Researcher: An arginine stands out at this site on a Micrococcales toxin, close to neighbouring prolines and the N-terminal methionine.

The target is: MSITWSSAAGKHGIARDEVIFAMSRAHLVVDPFGPRRAGRLRPPALYIGPSRSGTLEILAMHEPPRHIFVFHVMRLRHSTAAAVGYEGEGT

The starting antibody Fv is: VH: EVKLVESGGGLVKPGGSLKLSCAASGFTSDVYYNSWVRQTADKRLEWVASIIFSGIAWYSGSVKGRFTISRDIARNILYLQMSSLRSEDTAMYYCARHDIDSPDLYYWGQGTLVTVSA VL: DVVVTQTPLSLPVSLGDQASISCRSSQSLVDDDGDNNVEWYLQKPGQSPKLLIYKGSNRFSGVPDRFSGSGSGTDFTLKISRVEAEDLGVYYCFQTGHLPETFGGGTKLEIK

How does it sit?

Modeller: Numbering runs sequentially along the heavy chain (HC), light chain (LC) and target. The HC covers target Met1 and nearby hydrophobic residues, while both chains meet target Pro64, Pro65 and Arg66. All structures and outcomes here are computed, so experiments could disagree.

Researcher: LC His98 only grazes target Pro65. What does H98L do?

Modeller: It gives a predicted gain and is kept. Leucine is just as peripheral, and although HC Ile73 now meets target Arg25, the local contacts offer no explanation.

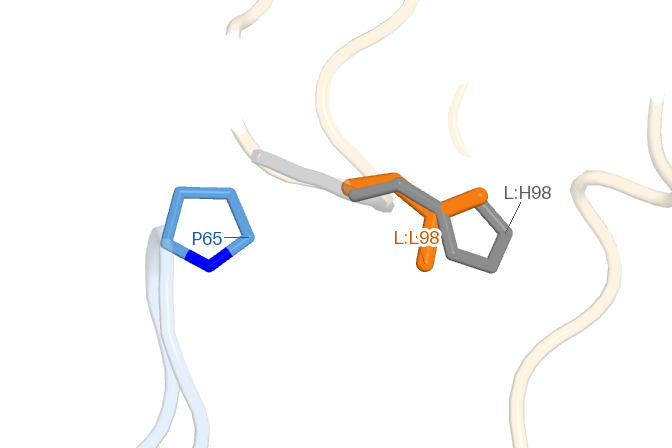
LC H98L beside target Pro65, with the old side chain gray, the new one orange and the target blue. Only one of the repeated predictions is pictured each time, with dashes for its possible hydrogen bonds; a bond that most other predictions lack is treated as absent in the text.

Researcher: Next come HC S54T, HC I100V and the reversion LC L98H. Ser54 touches target Met23 and hydrogen-bonds to Tyr47, Ile100 touches target Ser2 and Ile3, and Leu98 grazes Pro65.

Modeller: Together they bring a predicted gain, making this the best design so far. Thr54 keeps serine's contacts while adding a methyl group, and Val100 lies against target Met1 and Ser2. The fit may be snugger, but no single edit can be credited.

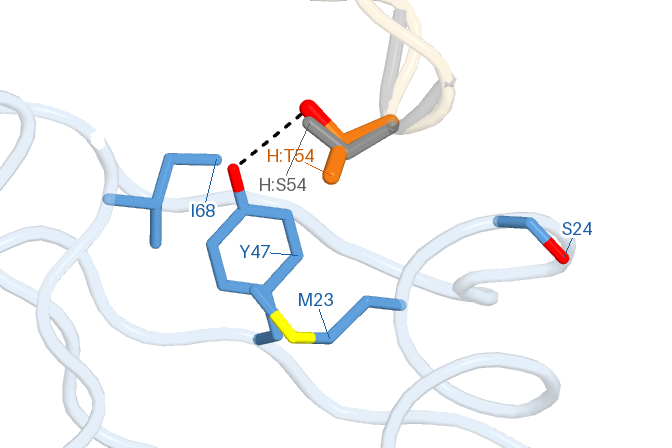
HC S54T with target Met23, Ser24, Tyr47 and Ile68.

Researcher: HC Tyr33 spans target Met1, Pro65 and Arg66. What about Y33L?

Modeller: That is a predicted loss. Leucine no longer reaches Pro65, suggesting that a broad ring bridges these residues better.

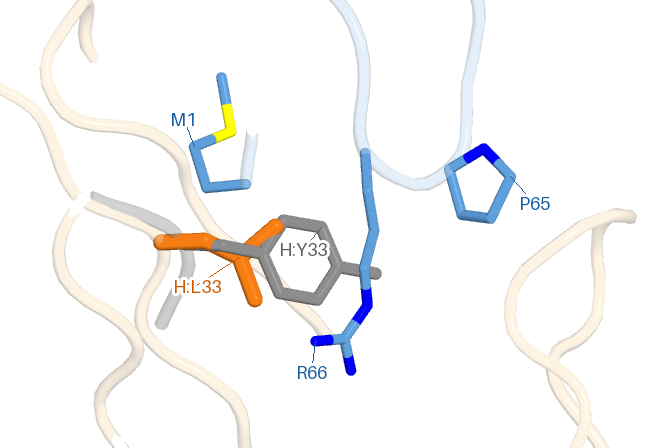
HC Y33L with target Met1, Pro65 and Arg66.

Researcher: LC Phe94 skims target Arg66, and LC Leu99 rests against Pro64 and Pro65. Suppose we combine F94D and L99Q?

Modeller: The predicted loss is large. Asp94 forms a salt bridge with Arg66, but Gln99 loses Pro65. Giving up hydrophobic side chains may cost more than the charge pair returns.

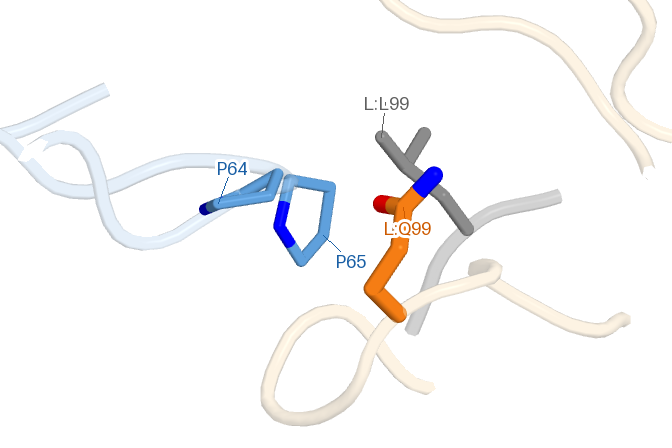
LC L99Q with target Pro64 and Pro65.

Researcher: HC Ile52 contacts target Met1 and Ile68. Does I52L matter?

Modeller: The prediction is essentially unchanged, so isoleucine stays. Leucine meets the same partners, probably because it is equally large and hydrophobic.

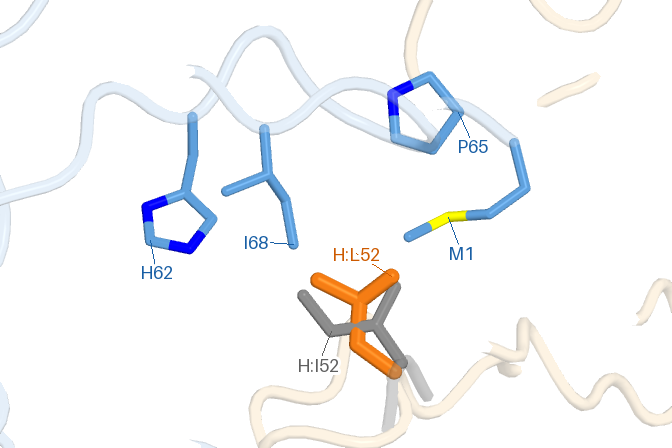
HC I52L with target Met1, His62, Pro65 and Ile68.

Researcher: HC Phe53 lies against target Met1, Ile20 and Ile68. And F53L?

Modeller: A large predicted loss follows, and the complex can no longer be placed reliably. Leucine may be too small to fill this hydrophobic patch.

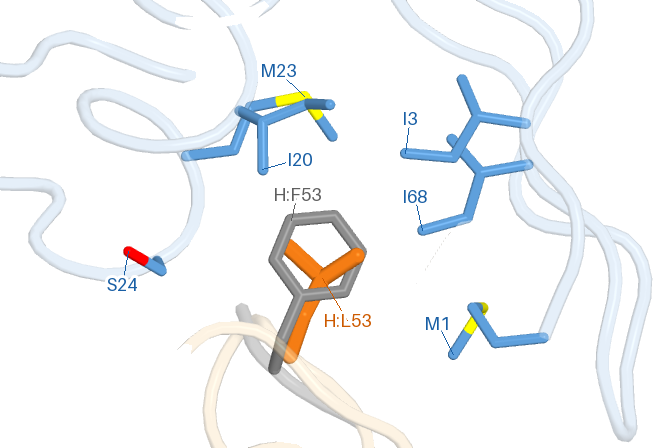
HC F53L with target Met1, Ile3, Ile20 and Ile68.

Researcher: What about HC F53I at that patch, plus HC Y32M, where tyrosine brushes target Met1?

Modeller: Again there is a large predicted loss, with no dependable pose. This fits a need for the Phe53 ring, though Y32M may contribute.

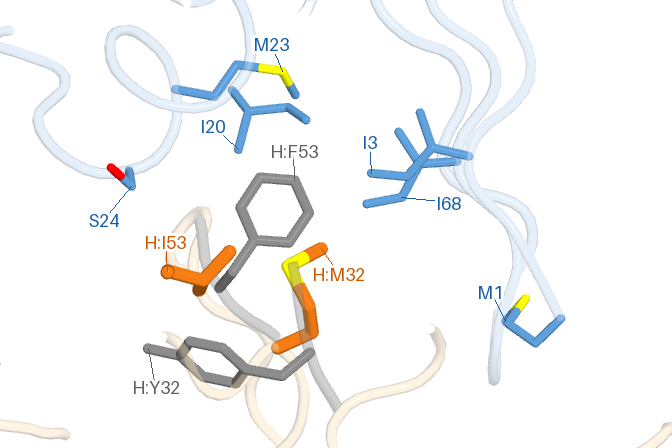
HC F53I and Y32M with target Met1, Ile3, Ile20 and Ile68.

Researcher: LC Thr96 sits against target Arg66. How does T96D fare?

Modeller: It produces a large predicted loss, even though aspartate keeps the contact and adds a salt bridge. LC Glu101 already pairs with Arg66, so another partly buried acid may bring repulsion and a cost for shedding water.

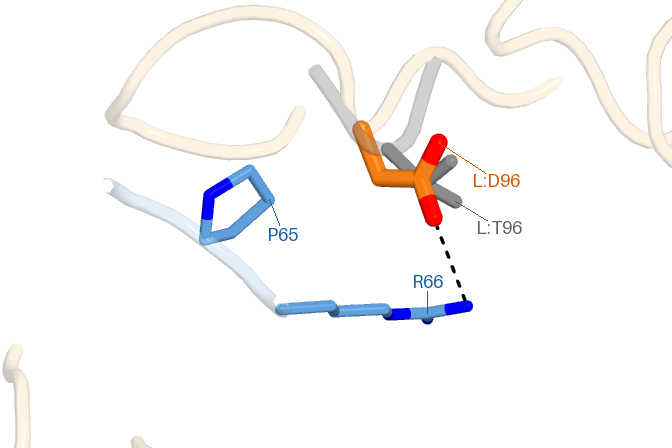
LC T96D with target Pro65 and Arg66.

Researcher: Returning to HC Tyr32, at the fringe of target Met1, what does Y32D do?

Modeller: It comes out as a predicted loss. Aspartate also only brushes Met1, while HC Ile73 leaves target Arg25. Tyrosine might support its own loop, but the contacts don't settle that.

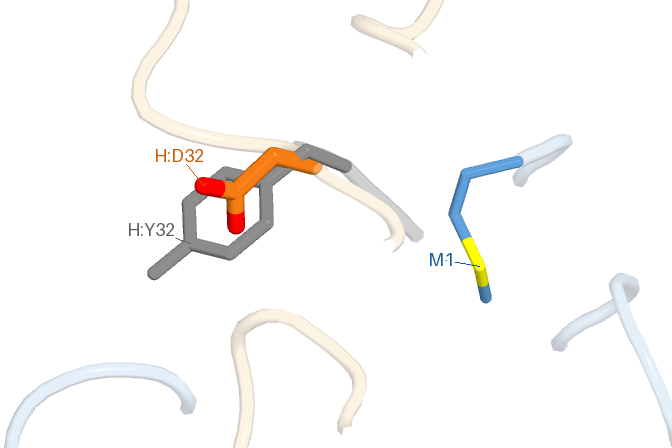
HC Y32D beside target Met1.

Researcher: HC Val31 touches target Ile3 and Ile20, and LC Leu99 covers the prolines. How about HC V31A with LC L99F?

Modeller: The pair gives a large predicted loss. Ala31 makes no lasting contact, Phe99 misses Pro65, and HC Thr54 loses its hydrogen bond to target Tyr47. Alanine seems too short and phenylalanine may be the wrong shape, though their effects are entangled.

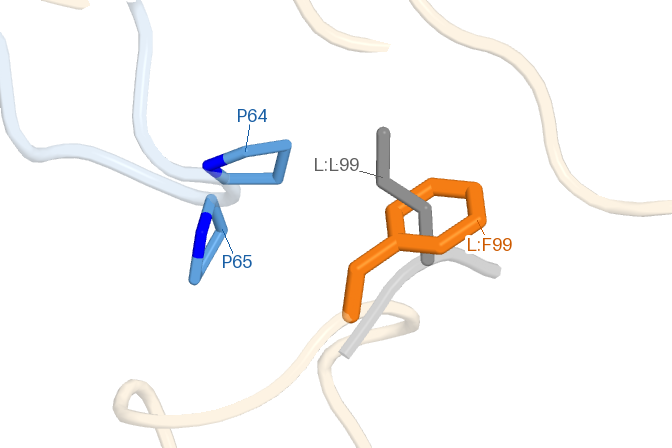
LC L99F with target Pro64 and Pro65.

Researcher: Now take LC T96A, G97S and L99N. Thr96 meets target Arg66, Gly97 skims the prolines, and Leu99 lies against them.

Modeller: These amount to a large predicted loss. Ala96 still meets Arg66 and Ser97 skims Pro65, but Asn99 holds only Pro64. Losing that Pro65 contact is a recurring suspect, though no design isolates it.

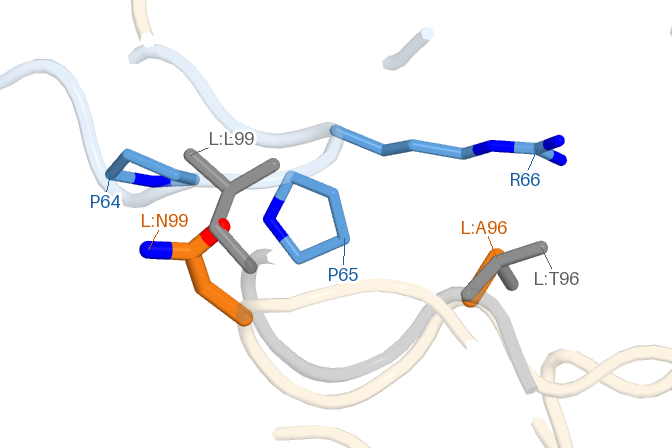
LC L99N and T96A with target Pro64, Pro65 and Arg66.

Researcher: HC Trp58 contacts target Pro64, while LC Asn37 has no persistent partner on the target. What of HC W58Y with LC N37H?

Modeller: This is a predicted gain, and both edits join the best design so far. Tyr58 still meets Pro64, and His37 stays clear of the target. Aromatic rings suit proline, but the contacts don't reveal which edit helps.

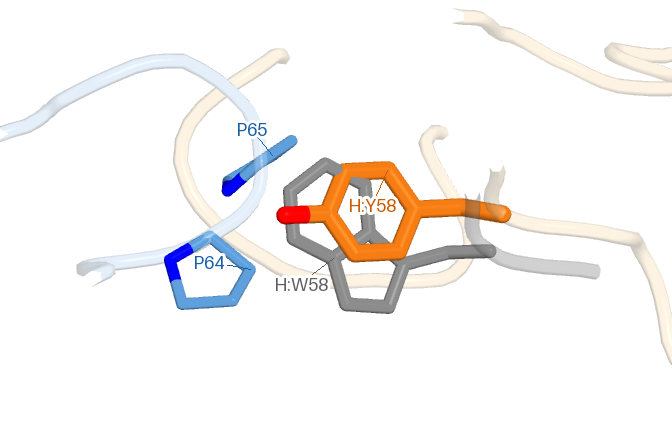
HC W58Y with target Pro64 and Pro65.

Researcher: HC Ile52 touches target Met1 and Ile68, and HC Val100 touches Met1 and Ser2. What happens with I52M and V100W?

Modeller: The result is a predicted loss. Met52 keeps its partners and Trp100 extends to target Ile3 and Ile20. However, HC Phe53 loses Ile20, and HC Arg71 loses its hydrogen bond to the target Ser24 backbone. Tryptophan may be crowding its neighbours.

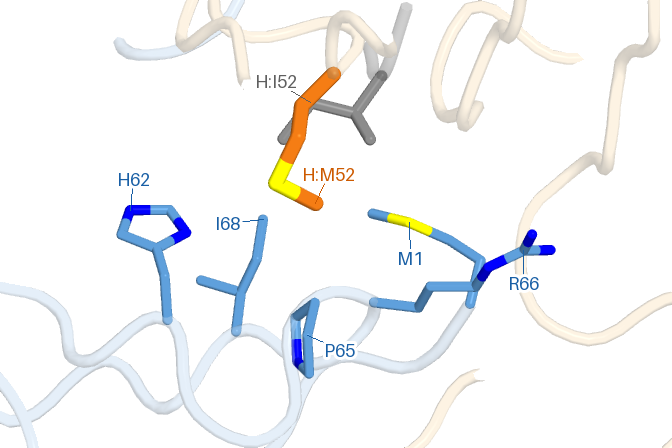
HC I52M with target Met1, His62, Pro65 and Ile68.

Researcher: Consider HC Y33D, HC F53I and LC L99K. Between them, the old residues cover target Met1, Ile20, Pro64, Pro65, Arg66 and Ile68.

Modeller: The predicted loss is large, and no trustworthy pose emerges. Rings are removed and charges introduced at mostly nonpolar surfaces, so any of the edits could be responsible.

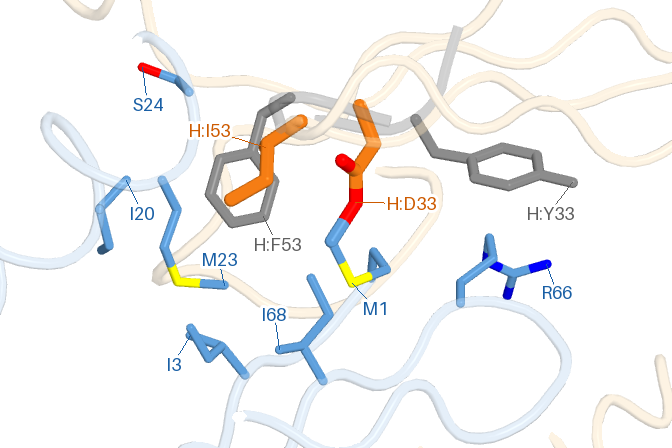
HC F53I and Y33D with target Met1, Ile20, Arg66 and Ile68.

Researcher: HC Ile56 leans on target His62, and LC Phe94 skims Arg66. What about HC I56W with LC F94L?

Modeller: They yield a predicted loss. Trp56 adds a hydrogen bond to His62, and Leu94 remains marginal, so the contacts don't explain it. Removing Phe94 might disturb the antibody's own packing.

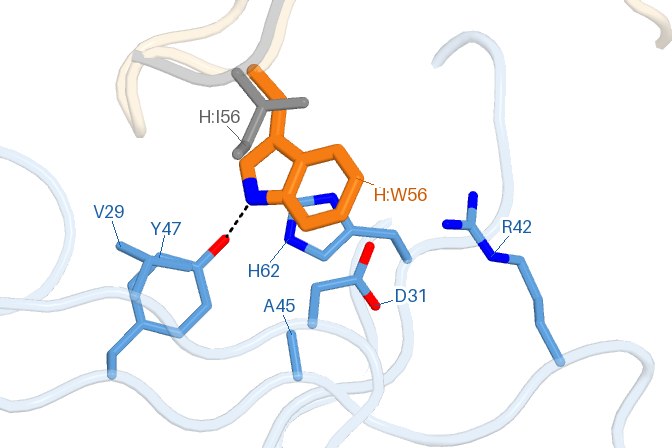
HC I56W with target Val29, Tyr47 and His62.

Researcher: HC Thr54 touches target Met23 and hydrogen-bonds to Tyr47. And T54R?

Modeller: Here we get a large predicted loss. Arginine abandons both for a hydrogen bond to the target Ala26 backbone, and HC Phe53 loses Met1. It is probably too long for a spot that accommodates serine or threonine.

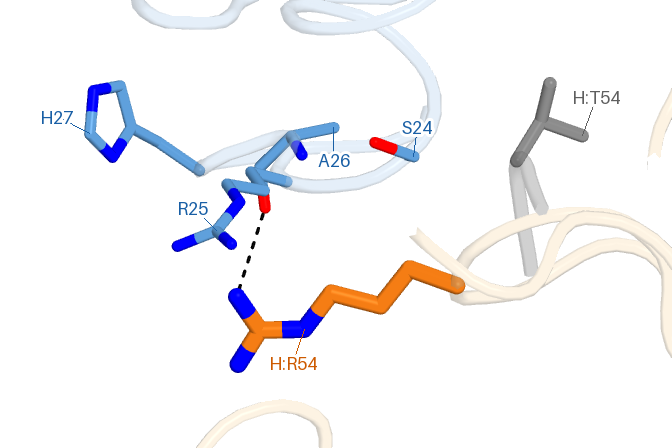
HC T54R with target Ser24, Arg25, Ala26 and His27, the old binder overlaid on the new pose.

Researcher: LC Gly97 lightly touches target Pro64 and Pro65. What does G97A do?

Modeller: The prediction holds about level, and glycine stays. Alanine touches them just as lightly, so its methyl group seems merely tolerated.

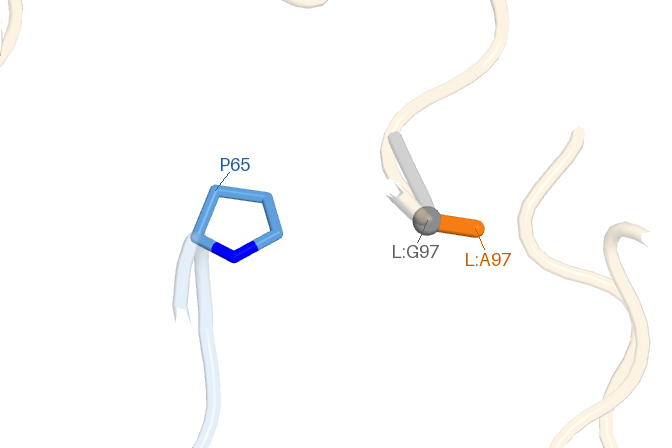
LC G97A beside target Pro65.

Researcher: LC Glu101 rests against target Pro65 and forms a salt bridge with Arg66. What about E101D?

Modeller: It causes a large predicted loss. The salt bridge survives, but Asp101 loses Pro65, the pose moves, and LC Leu99 leaves Pro64. The shorter acid apparently cannot reach Arg66 without disturbing the fit around the prolines.

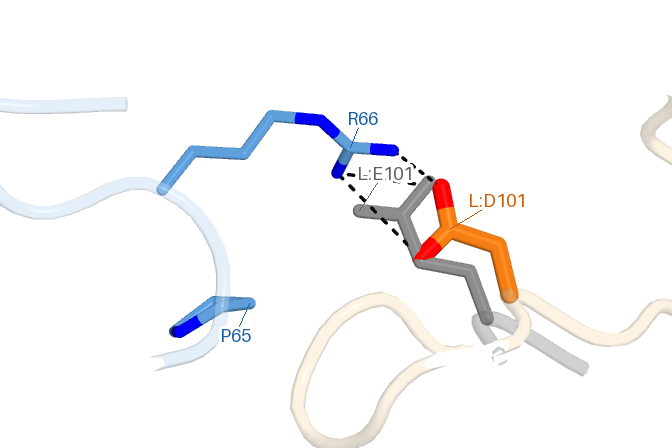
LC E101D with target Pro65 and Arg66.

Researcher: Which design is best overall?

Modeller: The one carrying HC S54T, W58Y and I100V with LC N37H. It shows a large predicted gain over the start, and its interface is modelled with confidence.

Its sequence is: VH: EVKLVESGGGLVKPGGSLKLSCAASGFTSDVYYNSWVRQTADKRLEWVASIIFTGIAYYSGSVKGRFTISRDIARNILYLQMSSLRSEDTAMYYCARHDVDSPDLYYWGQGTLVTVSA VL: DVVVTQTPLSLPVSLGDQASISCRSSQSLVDDDGDNHVEWYLQKPGQSPKLLIYKGSNRFSGVPDRFSGSGSGTDFTLKISRVEAEDLGVYYCFQTGHLPETFGGGTKLEIK

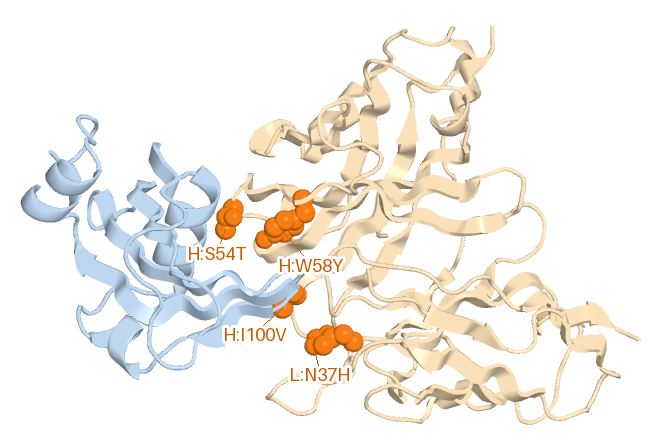
The final complex, with the target pale blue, the binder pale orange and side chains that differ from the start as orange spheres.

Researcher: So what does this target want from a binder?

Modeller: The predictions favor aromatic rings at HC 53, against target Met1, Ile20 and Ile68, and at HC 33, across Met1, Pro65 and Arg66. They favor a small hydroxyl-bearing residue at HC 54 for target Tyr47, and glutamate at LC 101 for Arg66. Isoleucine and leucine both suit HC 52.

Combined edits suggest, less firmly, leucine at LC 99 and tyrosine at HC 58 for the prolines, with compact hydrophobic residues at HC 31 and 100. The predictions argue against extra acids around Arg66, a shorter acid at LC 101, aspartate at HC 32 and arginine at HC 54. Here, preserving the close fit appears to matter more than adding a salt bridge or hydrogen bond.